The binder covered a patch of an ASCH domain-containing protein from an unclassified Candidatus Micrarchaeota archaeon. This surface comprised the end of a helix, the loop that follows it, a neighboring strand and part of the N-terminal region.

Target sequence: MKAKKFCIEDAFRVEKNNELLLISIQPRFSELILNGEKTVELRKRLPKKLPKFAIVYESAPKKQATFLIKIKKFDAAPAKVIWERYRNKCAISKTYFNEYYRGSKQSVALIIEKVLPLEKSISRKILQSYGLTPPQDYRYAPKEIVMDIARR

The starting design, an 89-residue minibinder, had the sequence: QSLREIKREFRRQYRKQRKEFKKIMKKLKSSSLRRWIRKQYSRLMKKFRKFFRKVNSGSSSSLDELKQELNKYFRIFSWTFKNYKDFAQ

This is the structural model for those sequences.
């Protein structure tokens, strides 16, 4: 095959876990991810399972899932260490970083290997009809449910 | 001359990135993927041209700051085009 099919099914061929992450990102930050300015996404907790892919739901005003990311690794450490390692890759100010982690027990860096657009975006309404209400930060999405959405 | 060097490196990078982009676009088979990549590329090039206008207008930034910002764009283009090339396989 001269060109690879670019779809959710390709992500499933390499993902050994039966789940993906579903994560919510503000459109202003997702734009930075898509253009390569932001290669680290910050979270407050490490997921129990570490899947290789996440579906990115863009919050208001877009309210739809528009792309996937391939995850290189998760790095959990104290906030100071995470800042020192990733301050040039997370596309936020020190002030924003400090406020984000105020009162948090840990800092988690999600290292983005690459971005993969969805050929068809998935509306909030479609996600909700399959029981995949977009989270404030992230949740798991079962592979079989994501495949059912992709086949619609 | 360091400022002249920054301008020369900008022009070299600008031409290189446009050439690489055209090569990638020729290999892509999906029209939706081509539209998506063109959108992302256009946004990035707009920021890169804005940086060059800053350099030309006599920015208050030091030469070291301008060099650092130019190197930032080189890193961004390297990462982004590696990503786009994977789509073209």
């Amino acid at each position: 095959m001269k060109a690879k099919k670019f779809c959710i099914e390709d992500a499933f061929r390499v993902e050994k876990n039966n789940e993906l992450l579903l994560i919510s990102i503000q459109p202003r930050f997702s734009e930075l991810i898509l253009n390569g300015e932001k290669t680290v996404e910050l979270r407050k907790r490490l997921p129990k399972k570490l899947p290789k892919f996440a579906i990115v739901y863009e919050s208001a005003p877009k309210k739809q899932a528009t792309f996937l990311i391939k995850i290189k690794k998760f790095d959990a450490a104290p906030a100071k260490v995470i800042w020192e390692r990733y301050r040039n890759k997370c596309a936020i100010s020190k002030t924003y970083f400090n406020e984000y982690y105020r009162g948090s027990k840990q800092s988690v860096a999600l290292i983005i290997e690459k971005v993969l657009p969805l050929e068809k975006s998935i509306s909030r309404k479609i996600l909700q009809s399959y029981g995949l209400t977009p989270p404030q930060d992230y949740r798991y999405a079962p592979k079989e449910i994501v495949m059912d959405i992709a086949r619609r | 001359q360091s400022l002249r060097e920054i301008k020369r490196e900008f022009r070299r990078q600008y031409r290189k990135q446009r050439k690489e982009f055209k090569k990638i676009m020729k290999k892509l088979k999906s029209s939706s993927l081509r539209r998506w990549i063109r959108k992302q590329y256009s946004r990035l090039m707009k920021k890169f041209r804005k940086f060059f206008r800053k350099v030309n207008s006599g920015s208050s930034s030091s030469l070291d700051e301008l060099k650092q910002e130019l190197n930032k764009y080189f890193r961004i283009f390297s990462w982004t085009f590696k990503n786009y090339k994977d789509f073209a396989q």

Its second and third helices faced the target. All structures and effects on binding described here were estimates from structure prediction, and none was measured. Each mutant was built from and compared with the baseline, the best design up to that point.

The first mutant changed binder Lys47 to Tyr. The lysine, in helix 2, had packed against target Glu37 and formed a salt bridge with it. The replacement made predicted binding much weaker. No reliable bound arrangement emerged, probably because a neutral aromatic ring could not supply the positive charge that paired with the glutamate.

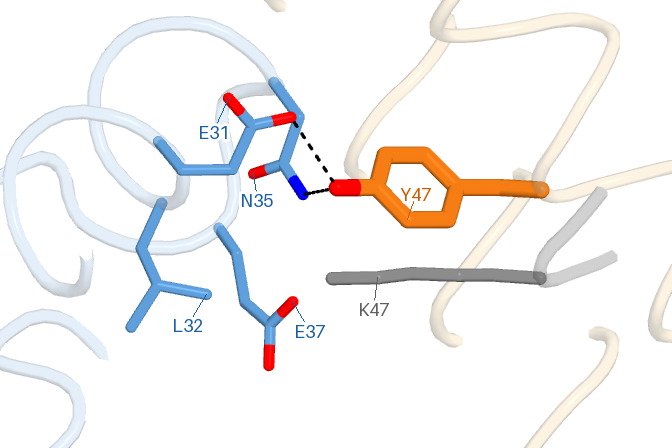
Lys47 to Tyr near target Glu31, Leu32, Asn35 and Glu37, with the old side chain in gray, the new one in orange and target residues in blue. Each close-up shows one of several predicted models, with close polar atoms joined by dashes; the description keeps to bonds found in a majority of the models.

Binder Leu44, also in helix 2, only grazed target Asn35. Binding was evaluated for Leu44 to His, which badly hurt the predicted interaction. The binder could no longer be placed with confidence. So faint a contact did not explain the loss, although a polar ring may have fitted poorly between the binder's helices.

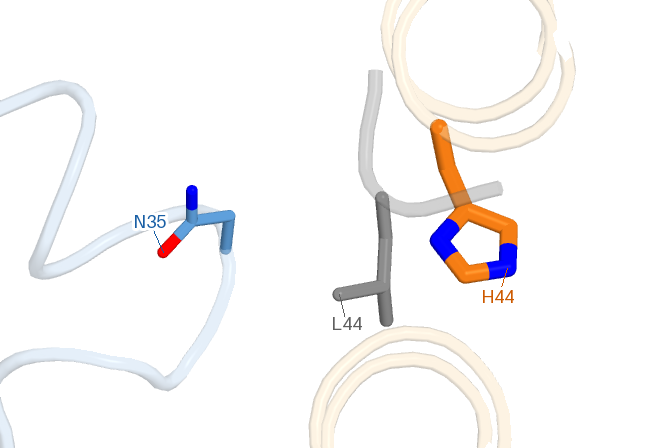
Leu44 to His beside target Asn35.

Next came binder Arg43 to Lys, at a helix 2 position that packed on target Glu31 and made a salt bridge to it. The computed effect on binding was favorable, and Lys43 entered the baseline. The lysine kept the positive charge but made only marginal contact with Glu31 in this model, so the contacts did not account for the gain.

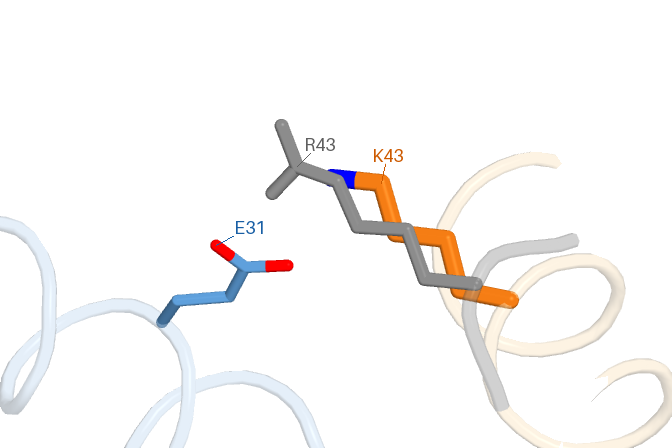
Arg43 to Lys beside target Glu31.

In helix 3, binder Asp86 formed a salt bridge with target Lys114. Asp86 to Glu weakened predicted binding to the target. The salt bridge persisted, so the loss was not one of charge pairing. The longer, more flexible glutamate may have been costlier to hold in place.

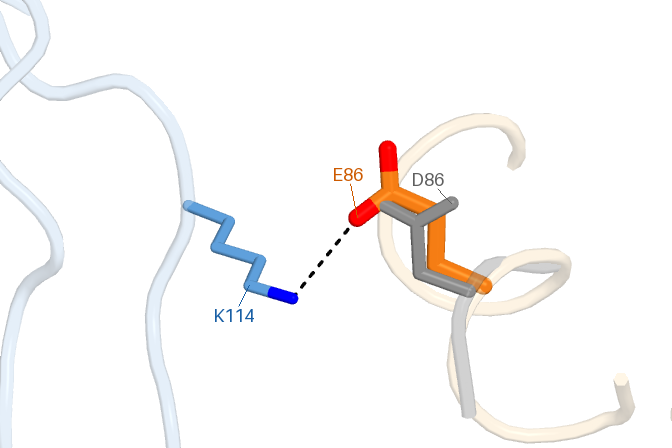
Asp86 to Glu beside target Lys114.

One mutant combined binder Leu33 to Met, Trp36 to Phe and Phe87 to Arg. On the target, Leu33 had packed against Phe6 and Pro117, Trp36 against Leu34 and Pro117, and Phe87 against Phe6, Leu116 and Pro117. Together the replacements made modelled binding far weaker, leaving no dependable pose. Shrinking one ring and bringing a charge into this hydrophobic cluster could both have contributed, but the effects were not separable.

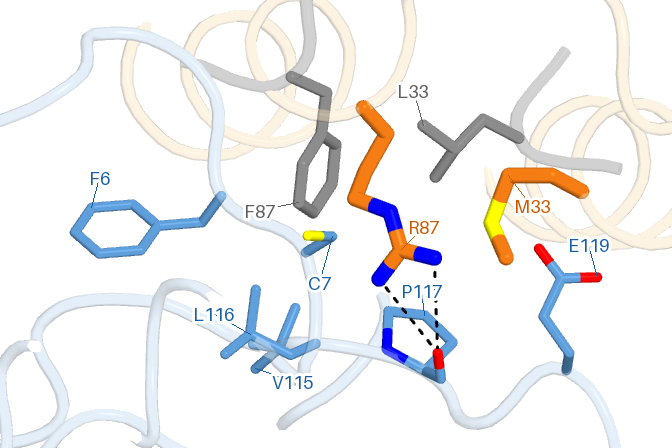
Phe87 to Arg and Leu33 to Met near target Phe6, Leu116 and Pro117.

Another combined binder Leu33 to Gln, Trp36 to Ile and Arg75 to His. The first two positions belonged to the same cluster around target Pro117, while Arg75 in helix 3 brushed target Asn88. When evaluated, this set severely hurt predicted binding, and the placement of the binder became uncertain. A polar amide and a smaller side chain plausibly covered the hydrophobic patch less well, though no single replacement could be blamed.

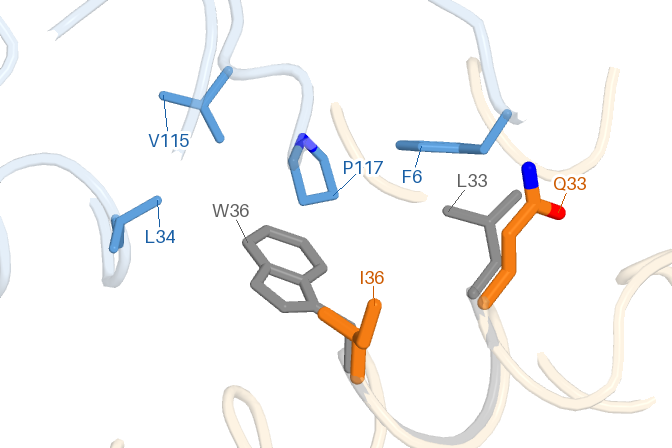
Trp36 to Ile and Leu33 to Gln, laid onto the earlier design's pose, near target Phe6, Leu34, Val115 and Pro117.

Binder Ile76 in helix 3 rested on target loop residues Gly36 and Glu37. For Ile76 to Val, the predicted effect was unfavorable. Valine retained those contacts, while binder Thr80 gained a hydrogen bond to the backbone of target Asn35 and binder Asn83 gained packing on target Val115. These changes offered no explanation for the decline.

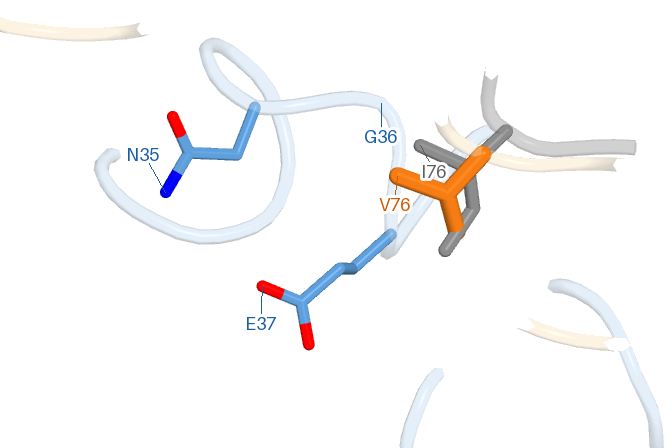
Ile76 to Val beside target Asn35, Gly36 and Glu37.

Binder Gln40 in helix 2 lightly touched target Leu34 and Asn35. Changing Gln40 to His weakened computed binding. The histidine packed on Leu34 but no longer reached Asn35, suggesting that a short, rigid ring was poorly suited to the polar groups at this helix end.

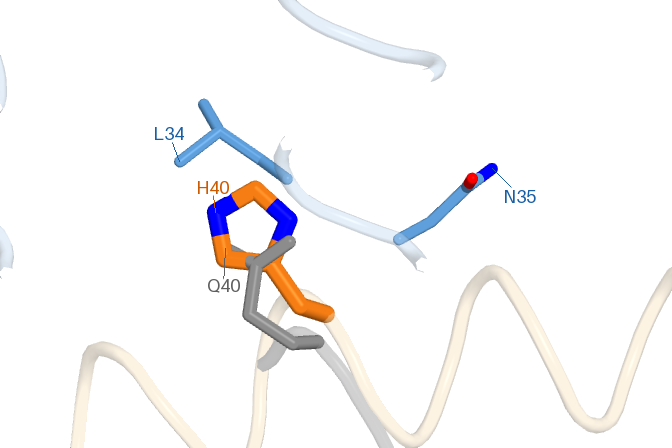
Gln40 to His beside target Leu34 and Asn35.

Binder Leu28 lay in the loop before helix 2 and had no persistent contact with the target. Leu28 to Ala made predicted binding much weaker, with no trustworthy model of the complex. Interface contacts could not explain this. The leucine may have supported the binder's own fold.

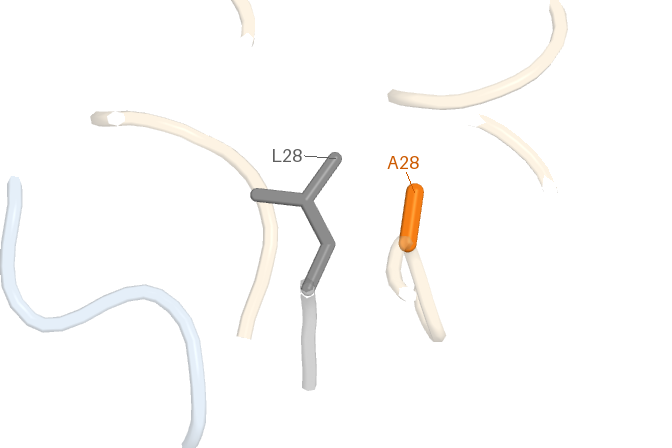
Leu28 to Ala, with no target residue close enough to be drawn.

Binder Phe52 to Arg was paired with Phe87 to Leu. Phe52, in helix 2, made no lasting target contact, whereas Phe87 packed on target Phe6, Leu116 and Pro117. On evaluation the pair helped predicted binding, and both replacements joined the baseline. Arg52 remained off the interface, and Leu87 kept Leu116 and Pro117 but lost Phe6. An aliphatic side chain apparently sufficed on this greasy patch, although neither replacement could be credited alone.

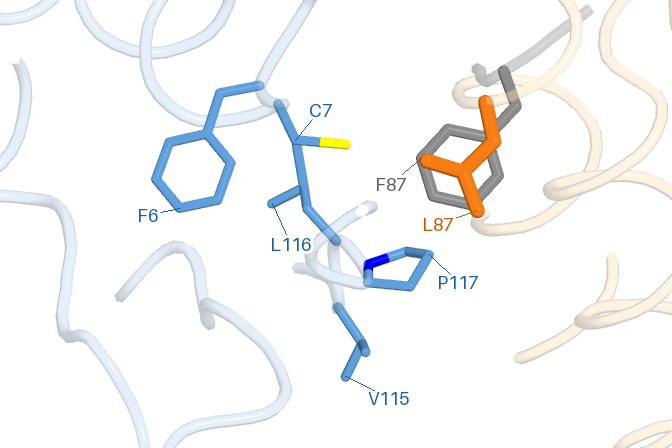
Phe87 to Leu near target Phe6, Leu116 and Pro117.

Binder Ile76, still lying against target Gly36 and Glu37, was then changed to Asp. The modelled effect was strongly unfavorable, and no convincing pose was found. A carboxylate here would probably have been repelled by Glu37 and partly stripped of water against the loop.

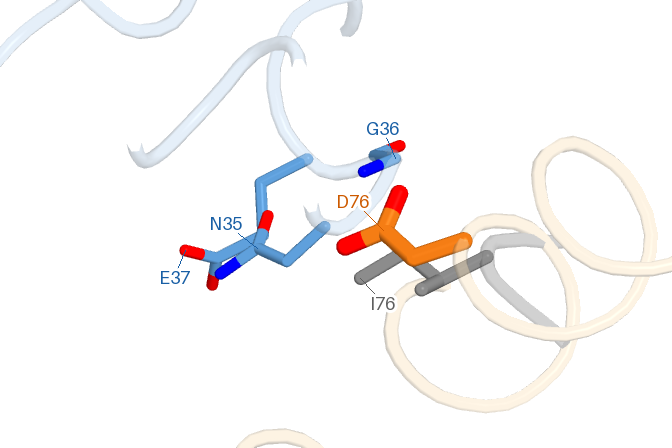
Ile76 to Asp, laid onto the earlier design's pose, beside target Asn35, Gly36 and Glu37.

In the current baseline, binder Gln40 made only glancing contact with target Leu34. Gln40 to Arg strengthened predicted binding and was carried forward. The arginine formed a salt bridge with target Glu31, packed on Leu34 and hydrogen-bonded to Asn35. Its long chain and charged tip seemed to serve both the nonpolar and polar parts of the helix end, which histidine had not done.

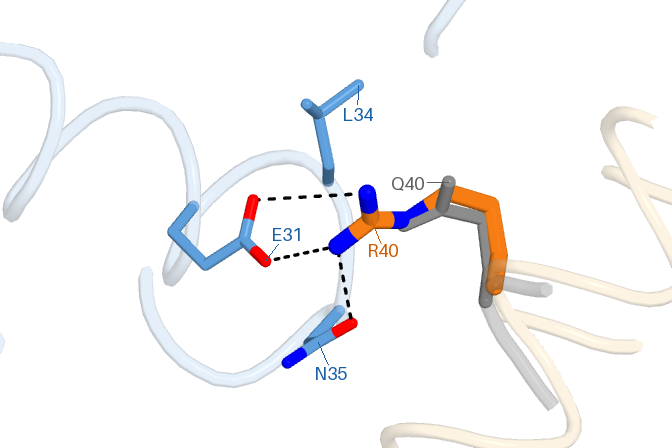
Gln40 to Arg beside target Glu31, Leu34 and Asn35.

Binder Trp79 in helix 3 spanned target Gly36, Thr39, Ile112, Glu113 and Lys114. Trp79 to Phe made essentially no difference to predicted binding, and the baseline was kept. Phenylalanine preserved that packing except at Lys114, and binder Leu87 lost contact with target Leu116. A single aromatic ring appeared to be enough between the loop and the strand.

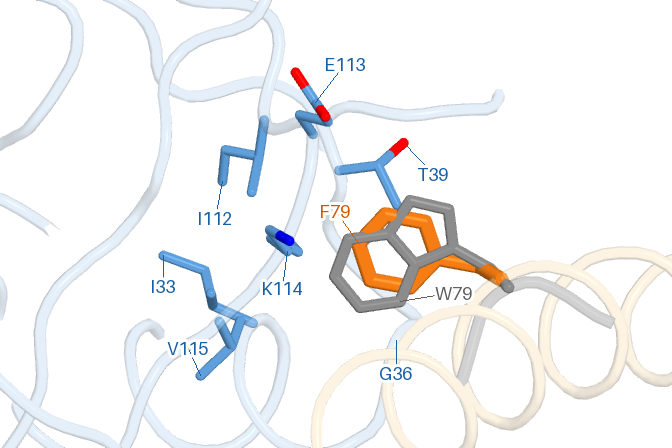
Trp79 to Phe near target Gly36, Thr39, Ile112, Glu113 and Lys114.

Binder Ser30, a loop residue, had no stable contact with the target. Binding was computed for Ser30 to Asp, which neither helped nor hurt appreciably and was not retained. The aspartate just reached target Lys5, presumably too loosely for the opposite charges to matter.

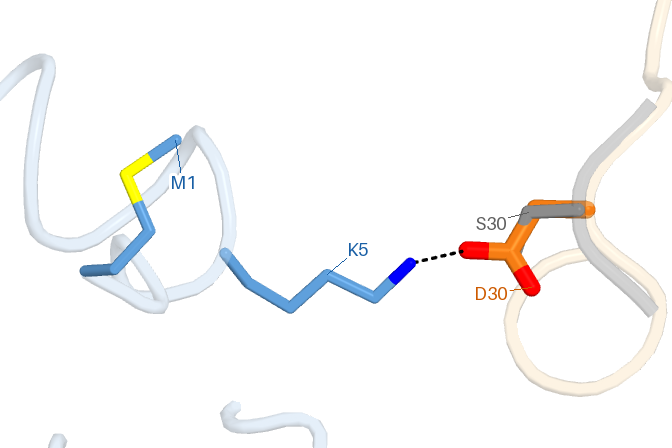
Ser30 to Asp near target Met1 and Lys5.

A further mutant combined binder Gln1 to Met, Ile76 to Ala and Trp79 to Phe. Gln1 had no regular target contact, Ile76 sat on target Gly36 and Glu37, and Trp79 bridged the target's loop and strand. The predicted effect was favorable, and all three entered the baseline.

Met1 stayed off the interface, Ala76 kept the loop contacts, and Phe79 again gave up Lys114. Elsewhere, binder Leu33, Leu44 and Thr80 gained packing on target Phe6, Glu37 and Asn35, respectively, while binder Trp36 lost target Leu34 and binder Leu87 lost target Leu116. The binder may have settled differently against the loop. However, Phe79 alone had been neutral, valine at position 76 had been detrimental and Ala76 was never tested alone, so the gain could not simply be assigned to smaller size.

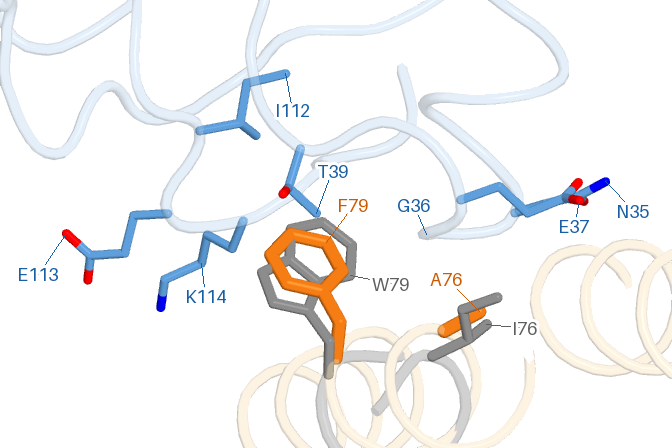
Trp79 to Phe and Ile76 to Ala near target Gly36, Glu37, Thr39 and Ile112.

Binder Asp86 to Asn was tested with Leu87 to Lys. Asp86 had been salt-bridged to target Lys114, and Leu87 had packed on target Phe6 and Pro117. The pair greatly weakened predicted binding, and the complex could not be modelled reliably. Removing a charge pair and placing a charge on hydrophobic surface were both plausible causes. The latter echoed the earlier mutant containing Arg87.

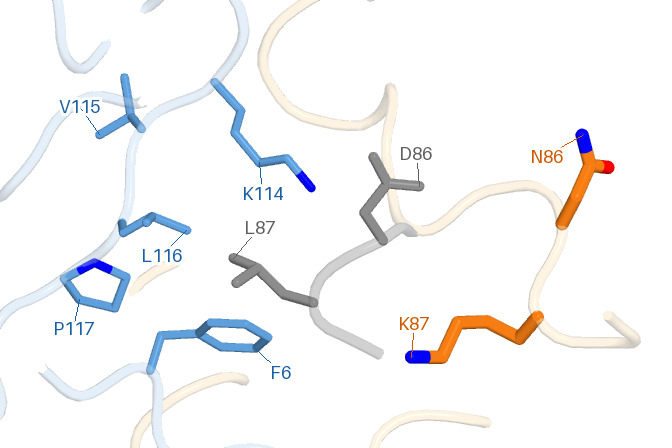
Leu87 to Lys and Asp86 to Asn, laid onto the earlier design's pose, near target Phe6, Lys114 and Pro117.

Binder Ala76 to His was combined with Tyr84 to Asp. Ala76 had packed on target Gly36 and Glu37, while Tyr84, also in helix 3, skimmed target Leu34. These replacements made computed binding far weaker, with no well-defined pose. Histidine may have crowded the loop, and aspartate may have disrupted packing near Leu34, but their contributions were unresolved.

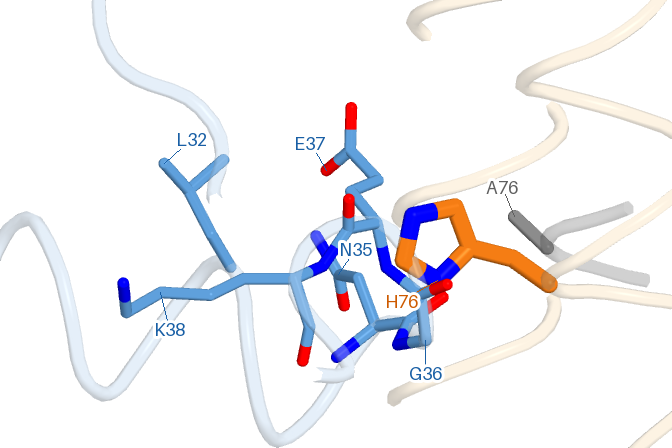
Ala76 to His, laid onto the earlier design's pose, near target Asn35, Gly36 and Glu37.

The best design overall carried Gln1 to Met, Gln40 to Arg, Arg43 to Lys, Phe52 to Arg, Ile76 to Ala, Trp79 to Phe and Phe87 to Leu. Its predicted binding was far better than that of the starting design, and its interface was modelled with confidence.

Final sequence: MSLREIKREFRRQYRKQRKEFKKIMKKLKSSSLRRWIRKRYSKLMKKFRKFRRKVNSGSSSSLDELKQELNKYFRAFSFTFKNYKDLAQ

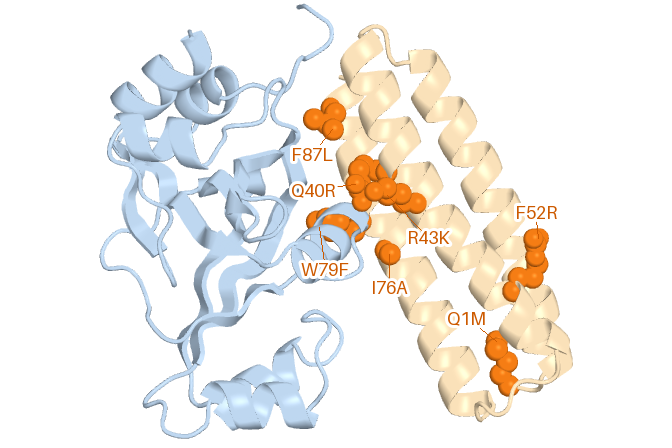
The final complex, with the target in pale blue, the binder in pale orange and side chains that differ from the start as orange spheres.

Overall, the predictions favored positive charge opposite the target's acidic helix end and loop. In the final model, binder Arg40 and Lys43 paired with target Glu31, and binder Lys47 and Lys72 with target Glu37. Along the strand, target Lys114 was better matched by aspartate than glutamate at binder position 86, and binder Asn83 hydrogen-bonded to the backbone of target Val115. The target patch of Phe6, Val115 and Pro117 was best covered by hydrophobic binder residues, namely Leu33, Trp36 and Leu87. Against target Gly36, the predictions favored a nonpolar residue at binder position 76, alanine in the best combination, and accepted either Phe or Trp at position 79.

They argued against acid at binder position 76, tyrosine at 47, histidine at 40 or 44 and, less directly, positive charge at 87 or combined changes at 33 and 36. They also favored keeping binder Leu28, even though it made no steady contact with the target.